Designing a minibinder against a halobacterial HTH-type transcriptional regulator

The site on this target, a helix-turn-helix (HTH) transcriptional regulator from Halobacteria, is a largely helical surface that mixes leucines, valines and aromatic rings with arginines and glutamates. A binder has to cover the oily side chains without burying the charged ones away from water or a partner. None of these binders has been made or assayed, so every structure and binding effect is a prediction.

The target, possibly one domain of the full protein: MTTDDSSEDPADGDAAGPEAVERARERVIEAMERSAEIYGLNRSYGRLYGTLFFADDPVSLDELVAESGYAKSTISTAMKDMERLHLVHRRSVPGEGKKAFFEAERDFWTVLQEFLRREVRREIDTMTRALEEAEAALEGVDDERARSDLEKVRDLRRTYERSEQLVGILTGSSVDRLTGLVDRLRRE

The starting binder, 64 residues in three helices: PNFFFRVLQFLSELIDDDGETSEEKREKTRRLLEEAVAEYKRNGNSFATIMAIIVLEIVYFLLQ

Co-folded model of the target and the binder:
């Protein structure tokens, strides 16, 4: 059962928002179309994402066809691609069986923090462990190449240590630490 | 390391750099953003590249 306000239902005199709201939404959607072109994507991706962005509930393929005018195959391809890009999420709606519905990702800050906590920290931990092992193996070897390699390993380990510190700030709950980071970035 | 790690290293250097103007930092950010978009077009499958683009757009905004 969908909660998308069945568009075929009763005539509604004045419950709709003001005309200015619709013009503002359309301007944002047009900007999203232009952004898609800049990134080498079809303009349809920008319009479809924007349609989902302003929808109150998940939207079916048939509804996207009706609202956009794009062919169903065009929309299906765009939804698949944007789902892979984490811009769109496929949803199931109770009572609709296996019919696919789609919803736009809107909270990119949370998505970024989850990515940092899971994937980036895992990579940092893996590389830090490998660099510690390499450092231990290279220390004490009386060879010019080994001393050169040790220096490279230590430099890379410092890079990962700085990355870990930055990730800690970006994923932490302290507004003061984040604000301090932003202030340092903007200071010059 | 993946493209996102390049962005983390770039940010670390940008934050610690005292000698560049905001405009110079913005231009460097714009150039790396172009590289991130090019990497996305080549790969098409990299969530890390999308995260890199998001971070670089935020930085670019903050530097105006």
């Amino acid at each position: 059962m969908t909660t998308d306000d069945s568009s075929e239902d009763p005539a509604d005199g004045d419950a709709a928002g003001p005309e200015a709201v619709e013009r503002a939404r359309e301007r944002v959607i047009e900007a999203m179309e232009r952004s898609a072109e800049i990134y080498g994507l079809n303009r349809s991706y920008g319009r479809l994402y924007g349609t989902l962005f302003f929808a109150d509930d998940p939207v079916s393929l048939d509804e996207l066809v009706a609202e956009s005018g794009y062919a169903k195959s065009t929309i299906s391809t765009a939804m698949k691609d944007m789902e892979r890009l984490h811009l769109v999420h496929r949803r199931s709606v109770p009572g609709e069986g296996k019919k696919a519905f789609f919803e736009a990702e809107r909270d990119f800050w949370t998505v970024l923090q989850e990515f940092l906590r899971r994937e980036v920290r895992r990579e940092i931990d893996t590389m830090t462990r490998a660099l510690e092992e390499a450092e231990a193996a290279l220390e004490g070897v009386d060879d010019e190449r080994a001393r050169s390699d040790l220096e490279k390993v230590r430099d890379l380990r410092r890079t990962y240590e700085r990355s870990e510190q930055l990730v800690g700030i970006l994923t932490g709950s302290s507004v003061d630490r984040l604000t301090g980071l932003v202030d340092r970035l903007r200071r010059e | 390391p993946n493209f996102f790690f390049r962005v983390l290293q770039f940010l670390s250097e940008l934050i610690d750099d005292d000698g560049e103007t905001s405009e110079e930092k913005r231009e460097k950010t714009r150039r790396l953003l172009e590289e991130a978009v090019a990497e996305y077009k080549r790969n098409g499958n990299s969530f890390a590249t999308i995260m890199a683009i998001i971070v670089l757009e935020i930085v670019y905004f903050l530097l105006q």

Each mutant is built on, and compared with, the current lead, meaning the best design so far. Mutated positions always belong to the binder.

The mutant Q9H, Y40V, N45E is predicted to weaken binding. In the starting design, Q9 in helix 1 rests against target T159, Y40 in helix 2 meets target L85, and loop residue N45 has no steady partner. The mutant cannot be placed reliably on the target, so its contacts are unknown and no single mutation can be blamed.

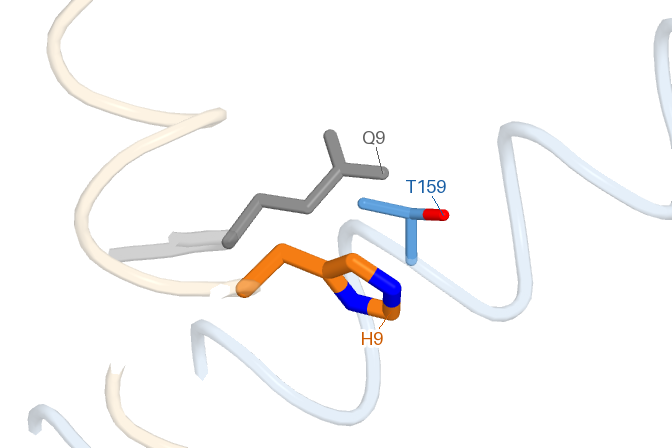
Q9H beside target T159, with the old side chain in gray, the new one in orange and target residues in blue. Only one of the repeated predictions is pictured each time, with dashes for its possible hydrogen bonds; the text counts only contacts that most of the models share.

Relative to the current lead, F5I seems to favor complex formation in the model. F5, in helix 1, lies against target I124, Y160 and S163. Isoleucine keeps I124 and Y160 and exchanges S163 for E123. A compact, branched side chain may fit between these target helices better than a flat ring. F5I is carried forward.

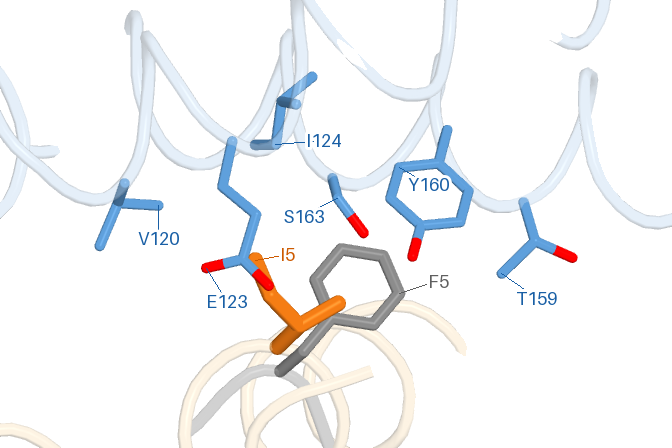
F5I among target E123, I124, Y160 and S163.

With E57I present, the binder's hold is expected to loosen greatly. E57, in helix 3, lies against target Y39 and hydrogen bonds to it. Isoleucine cannot make that bond, and the mutant has no dependable bound structure. This suggests that a polar partner for the tyrosine is worth more here than extra hydrocarbon.

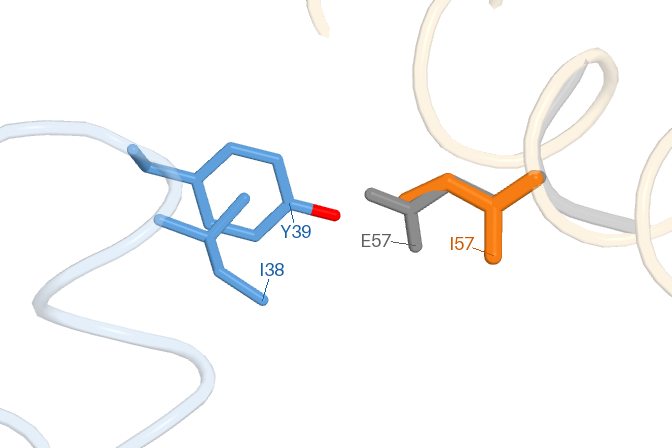
E57I near target I38 and Y39, with the mutant overlaid on the earlier design's pose.

What F4Y does to predicted binding is reduce it sharply. F4, in helix 1, sits against the hydrophobic target residues L112, F115, L116 and V120, and the mutant's placement is uncertain. Tyrosine adds only a hydroxyl, which may be hard to accommodate while the ring occupies this oily patch.

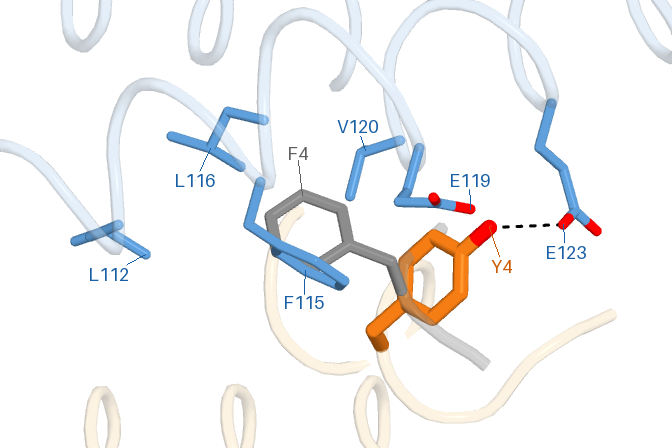
F4Y beside target L112, F115, L116 and V120.

After L8Q, T21H and K41W, the modelled binder holds on much more loosely than the current lead. L8, in helix 1, covers target L166 and V167. Loop residue T21 has no steady contact, and K41 in helix 2 only grazes target Y39 and G40. No reliable complex emerges. Placing a polar amide against hydrophobic residues is a plausible cause, though L8Q is not tried alone.

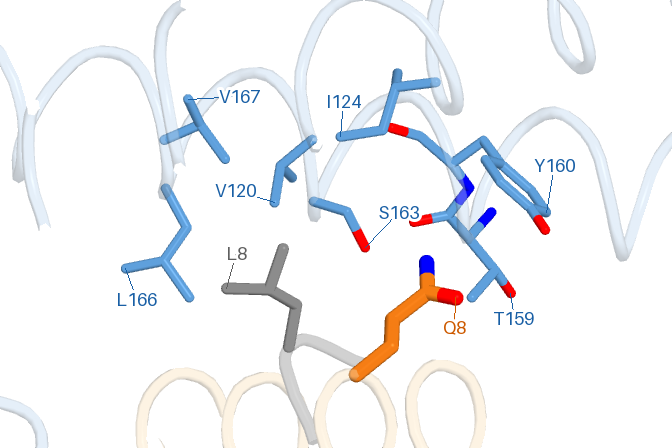
L8Q near target S163, L166 and V167, with the mutant overlaid on the earlier design's pose.

For L11V with S22L, the computed consequence is a gain in binding. Position 11 in helix 1 keeps its contact with target L166. In helix 2, S22 gives up a hydrogen bond to target E188, while leucine lies against both R186 and E188, perhaps using the hydrocarbon portions of these charged residues. Elsewhere, binder D18 settles against target R187 and binder F4 loses target L112. Both mutations are kept, with their separate contributions unknown.

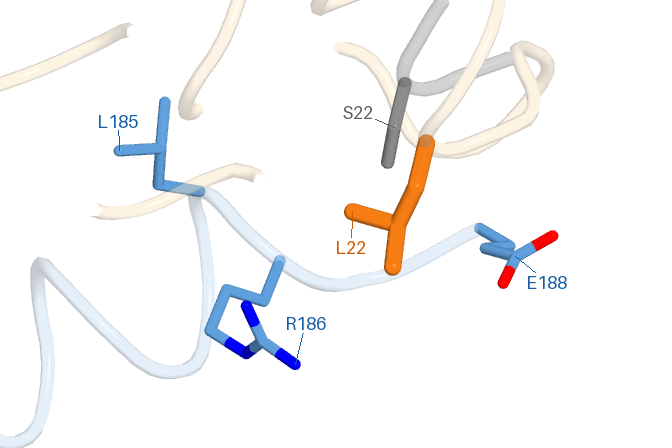
S22L beside target L185, R186 and E188.

The combination Q9D, I50G, I54D strengthens predicted binding. D9 keeps the contact with target T159 and adds a salt bridge to R162. In helix 3, I50 only brushes target L85 and I54 has no steady partner. Their replacements both engage target Y39: G50 hydrogen bonds through its backbone, and D54 hydrogen bonds while lying against Y39 and F108. Binder P1 also reaches target L156 and Y160. Trading little-used hydrophobic bulk for polar pairings may explain the gain, and all three mutations enter the current lead.

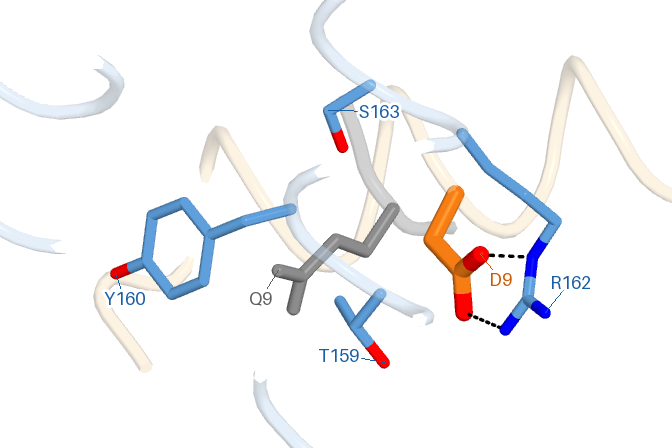
Q9D beside target T159, Y160, R162 and S163.

Compared with the current lead, L8P, E13R and D16S together seem to strongly disfavor the modelled complex. In helix 1, L8 touches target S163 and L166, while E13 and D16 form salt bridges with target R162 and R184. The mutant has no trustworthy pose. Proline tends to break helices and both acidic groups are removed, so several causes are possible.

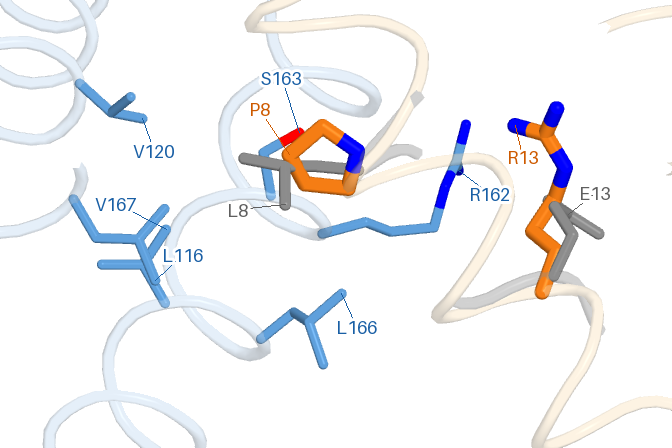
L8P and E13R near target R162, S163 and L166, with the mutant overlaid on the earlier design's pose.

With N43E, the binder's hold is predicted to stay about the same. Neither asparagine nor glutamate at this helix 2 position has a steady target contact, which probably explains the indifference. Binder S12 picks up a contact with target R162 to no evident benefit, and the mutation is not kept.

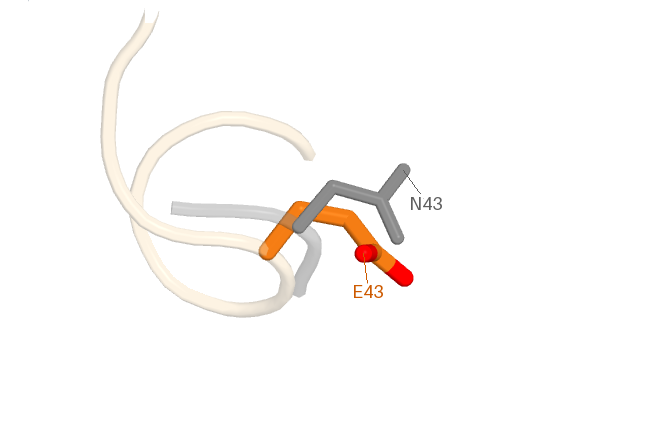
N43E, with no target residue close enough to be drawn.

What the D16Y, Y40I, N45P mutant does to computed binding is improve it. Y16 replaces the salt bridge to target R184 with close contact, an arrangement that often suits an aromatic ring and an arginine. Position 40, which by now leans on target I38, only grazes it as isoleucine. P45 loses the asparagine's hydrogen bond to the backbone of target E37 but stays against E37, I38 and G40, and may stiffen its loop. New hydrogen bonds join the backbone of binder I15 to target R184, and binder T49 to the backbone of target I38. The three mutations are carried forward as a set.

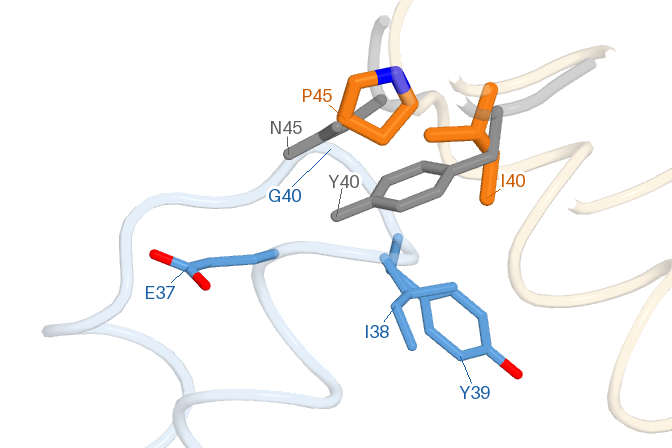
N45P and Y40I beside target E37, I38, Y39 and G40.

After L14F and V55L, the binder is expected to hold on far more loosely. L14 in helix 1 rests on target L185, and V55 in helix 3 on target L112. Although both replacements are larger, F14 merely skims R184 and L185, and L55 hardly reaches L112. Shape appears to matter more than added hydrophobic surface at one or both positions.

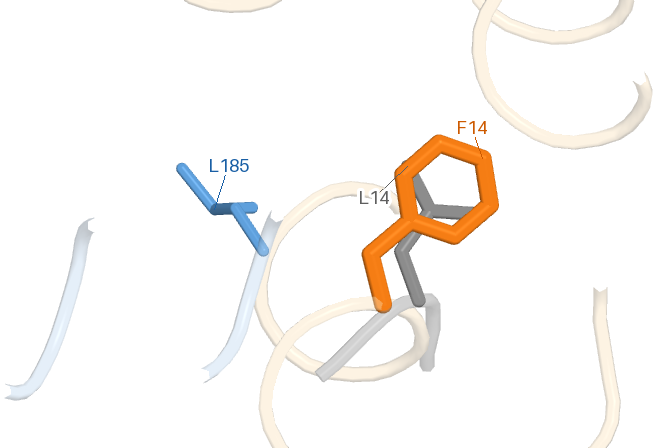
L14F beside target L185.

For F4E with D54W, the prediction is no real difference in binding. E4 leaves the hydrophobic patch of target F115, L116 and V120 and sits near the like charge of E123. W54 gives up the hydrogen bond to target Y39 but spreads over F108, W109 and L112, while binder G50 also loses its bond to Y39. The tryptophan's new surface may offset these losses. Given the F4Y result, the tolerance of glutamate is surprising, and the contacts do not fully explain it. Neither mutation is kept.

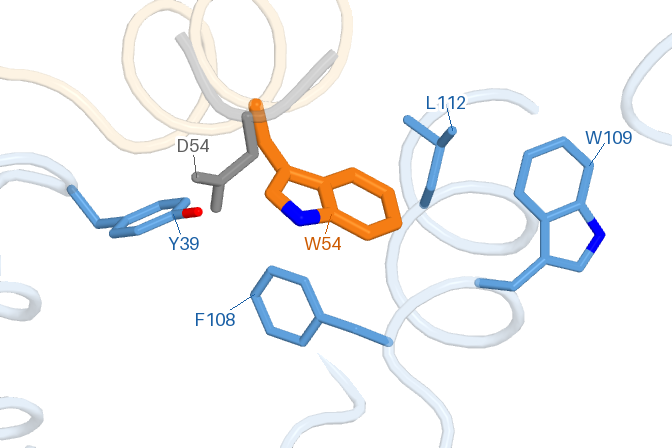
D54W among target Y39, F108, W109 and L112.

The mutant E13K, T21S, I40R leaves predicted binding essentially unchanged. K13 turns the salt bridge with target R162 into a meeting of like charges, while positions 21 and 40 still only skirt target E188 and I38. Binder T49 and G50 lose their hydrogen bonds to the target as well. The salt bridge from position 13 therefore looks dispensable, perhaps because water screens it. The current lead stays.

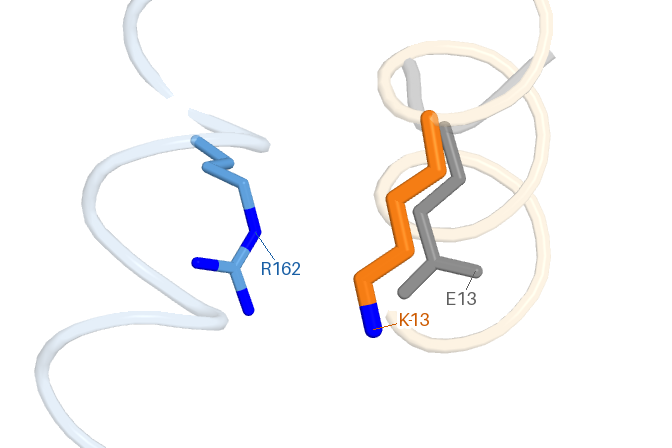
E13K beside target R162.

Relative to the current lead, I5M with L14H seems to heavily disfavor complex formation in the model. M5 touches the same target residues as isoleucine: E123, I124 and Y160. H14 loses the firm contact with target L185, and neighboring binder residues I15 and Y16 lose interactions with target R184. The resemblance to L14F points toward position 14, though neither mutation there is isolated.

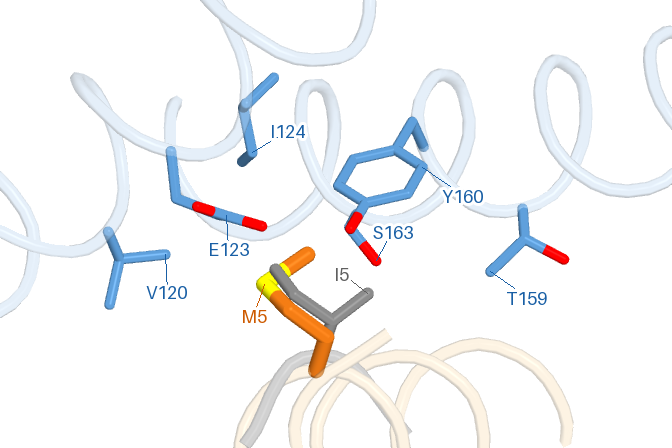
I5M among target E123, I124, Y160 and S163.

With D17E and F47A present, the predicted hold loosens severely. Loop residue D17 has no steady partner. F47, in helix 3, lies against target Y39, L85 and F115 and shares a backbone hydrogen bond with Y39. The mutant cannot be positioned with confidence, most likely because alanine leaves the ring's space empty.

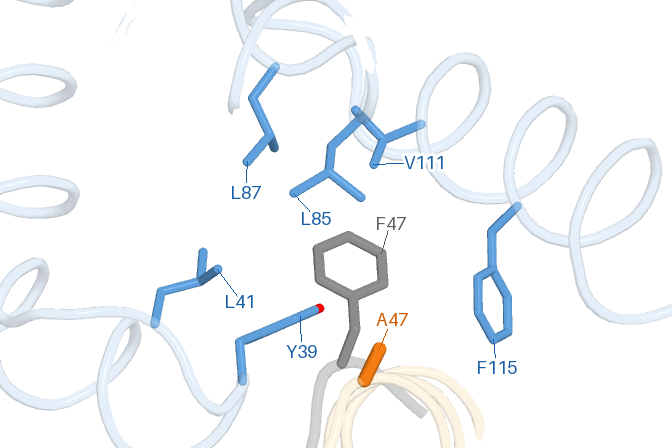
F47A near target Y39, L85 and F115, with the mutant overlaid on the earlier design's pose.

The effect of I5V, D9V and F47Y on modelled binding is to reduce it. The shorter V5 no longer reaches target I124. V9 touches target T159 and Y160 but cannot form the salt bridge to R162, and binder P1 loses target L156 and Y160. Y47 preserves the phenylalanine's contacts, so the helix 1 mutations are the likelier cause.

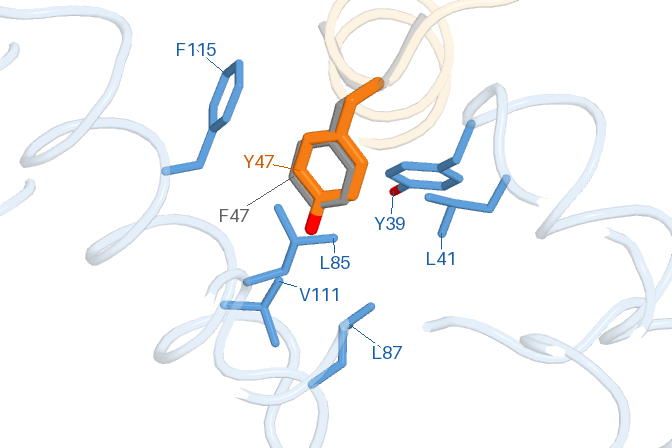
F47Y among target Y39, L85, V111 and F115.

After N2A, I5L and L8Y, the binder is predicted to hold on much more loosely. A2 loses the hydrogen bond from the N-terminal loop to target E123. L5 keeps target I124 and Y160 and trades E123 for a backbone hydrogen bond to S163. Y8 extends from target S163 to L116 and L166, yet binder F4 loses target F115 and L116. The larger ring at position 8 may crowd F4 out of its place.

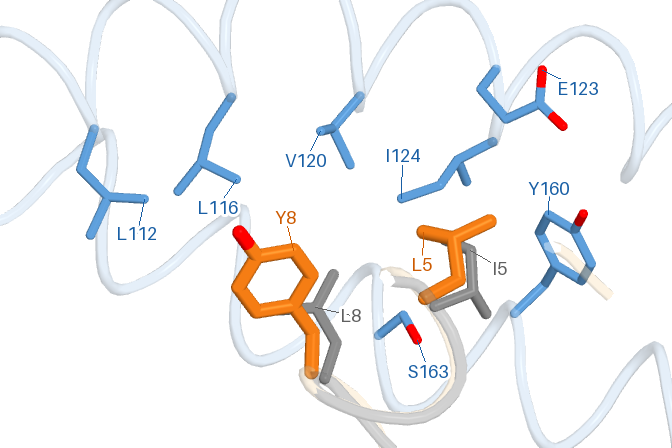
I5L and L8Y among target L116, I124, Y160 and S163.

For T21Q, the computed result is no appreciable difference. T21 only brushes target E188, and glutamine has no steady contact, so there is probably little to lose. The hydrogen bond from binder N2 to target E123 also disappears without evident cost. The mutation is not kept.

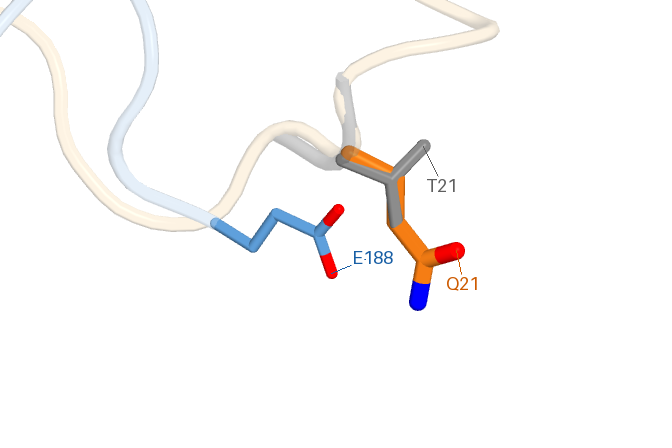
T21Q beside target E188.

The best design overall carries F5I, Q9D, L11V, D16Y, S22L, Y40I, N45P, I50G and I54D. It is predicted to bind far better than the starting design, and its interface is modelled with confidence.

Its sequence: PNFFIRVLDFVSELIYDDGETLEEKREKTRRLLEEAVAEIKRNGPSFATGMAIDVLEIVYFLLQ

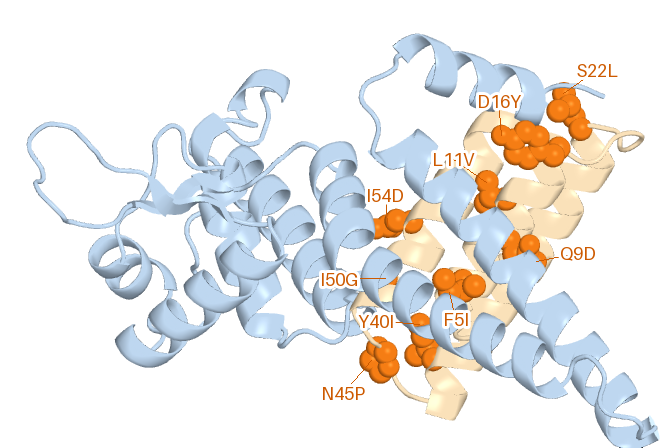
The whole final complex, with the target in pale blue, the binder in pale orange and side chains that differ from the start as orange spheres.

The predictions favor a binder with closely fitted hydrophobic side chains on helices 1 and 3. These include phenylalanine at binder position 4 against target F115, L116 and V120, isoleucine at 5 against I124 and Y160, and leucine at 8 against S163. Leucine at 14, with binder I15, V59, L62 and L63, gathers around target L185. An aromatic ring at 47 spans target Y39, L85 and F115, while binder M51 and V55 cover target L112.

Around these, the predictions favor polar partners for target Y39, namely glutamate at 57 and aspartate at 54 with glycine at 50, along with aspartate at 9 facing target R162. Leucine at 22, tyrosine at 16 and proline at 45 suit the edges, although all of these except E57 are supported only as parts of combinations. Positions 13, 21 and 43 appear tolerant. The clearest changes to avoid are tyrosine at 4 and isoleucine at 57. Combined mutants also argue against rings at 14, against glutamine, proline or tyrosine at 8, and against removing the ring at 47.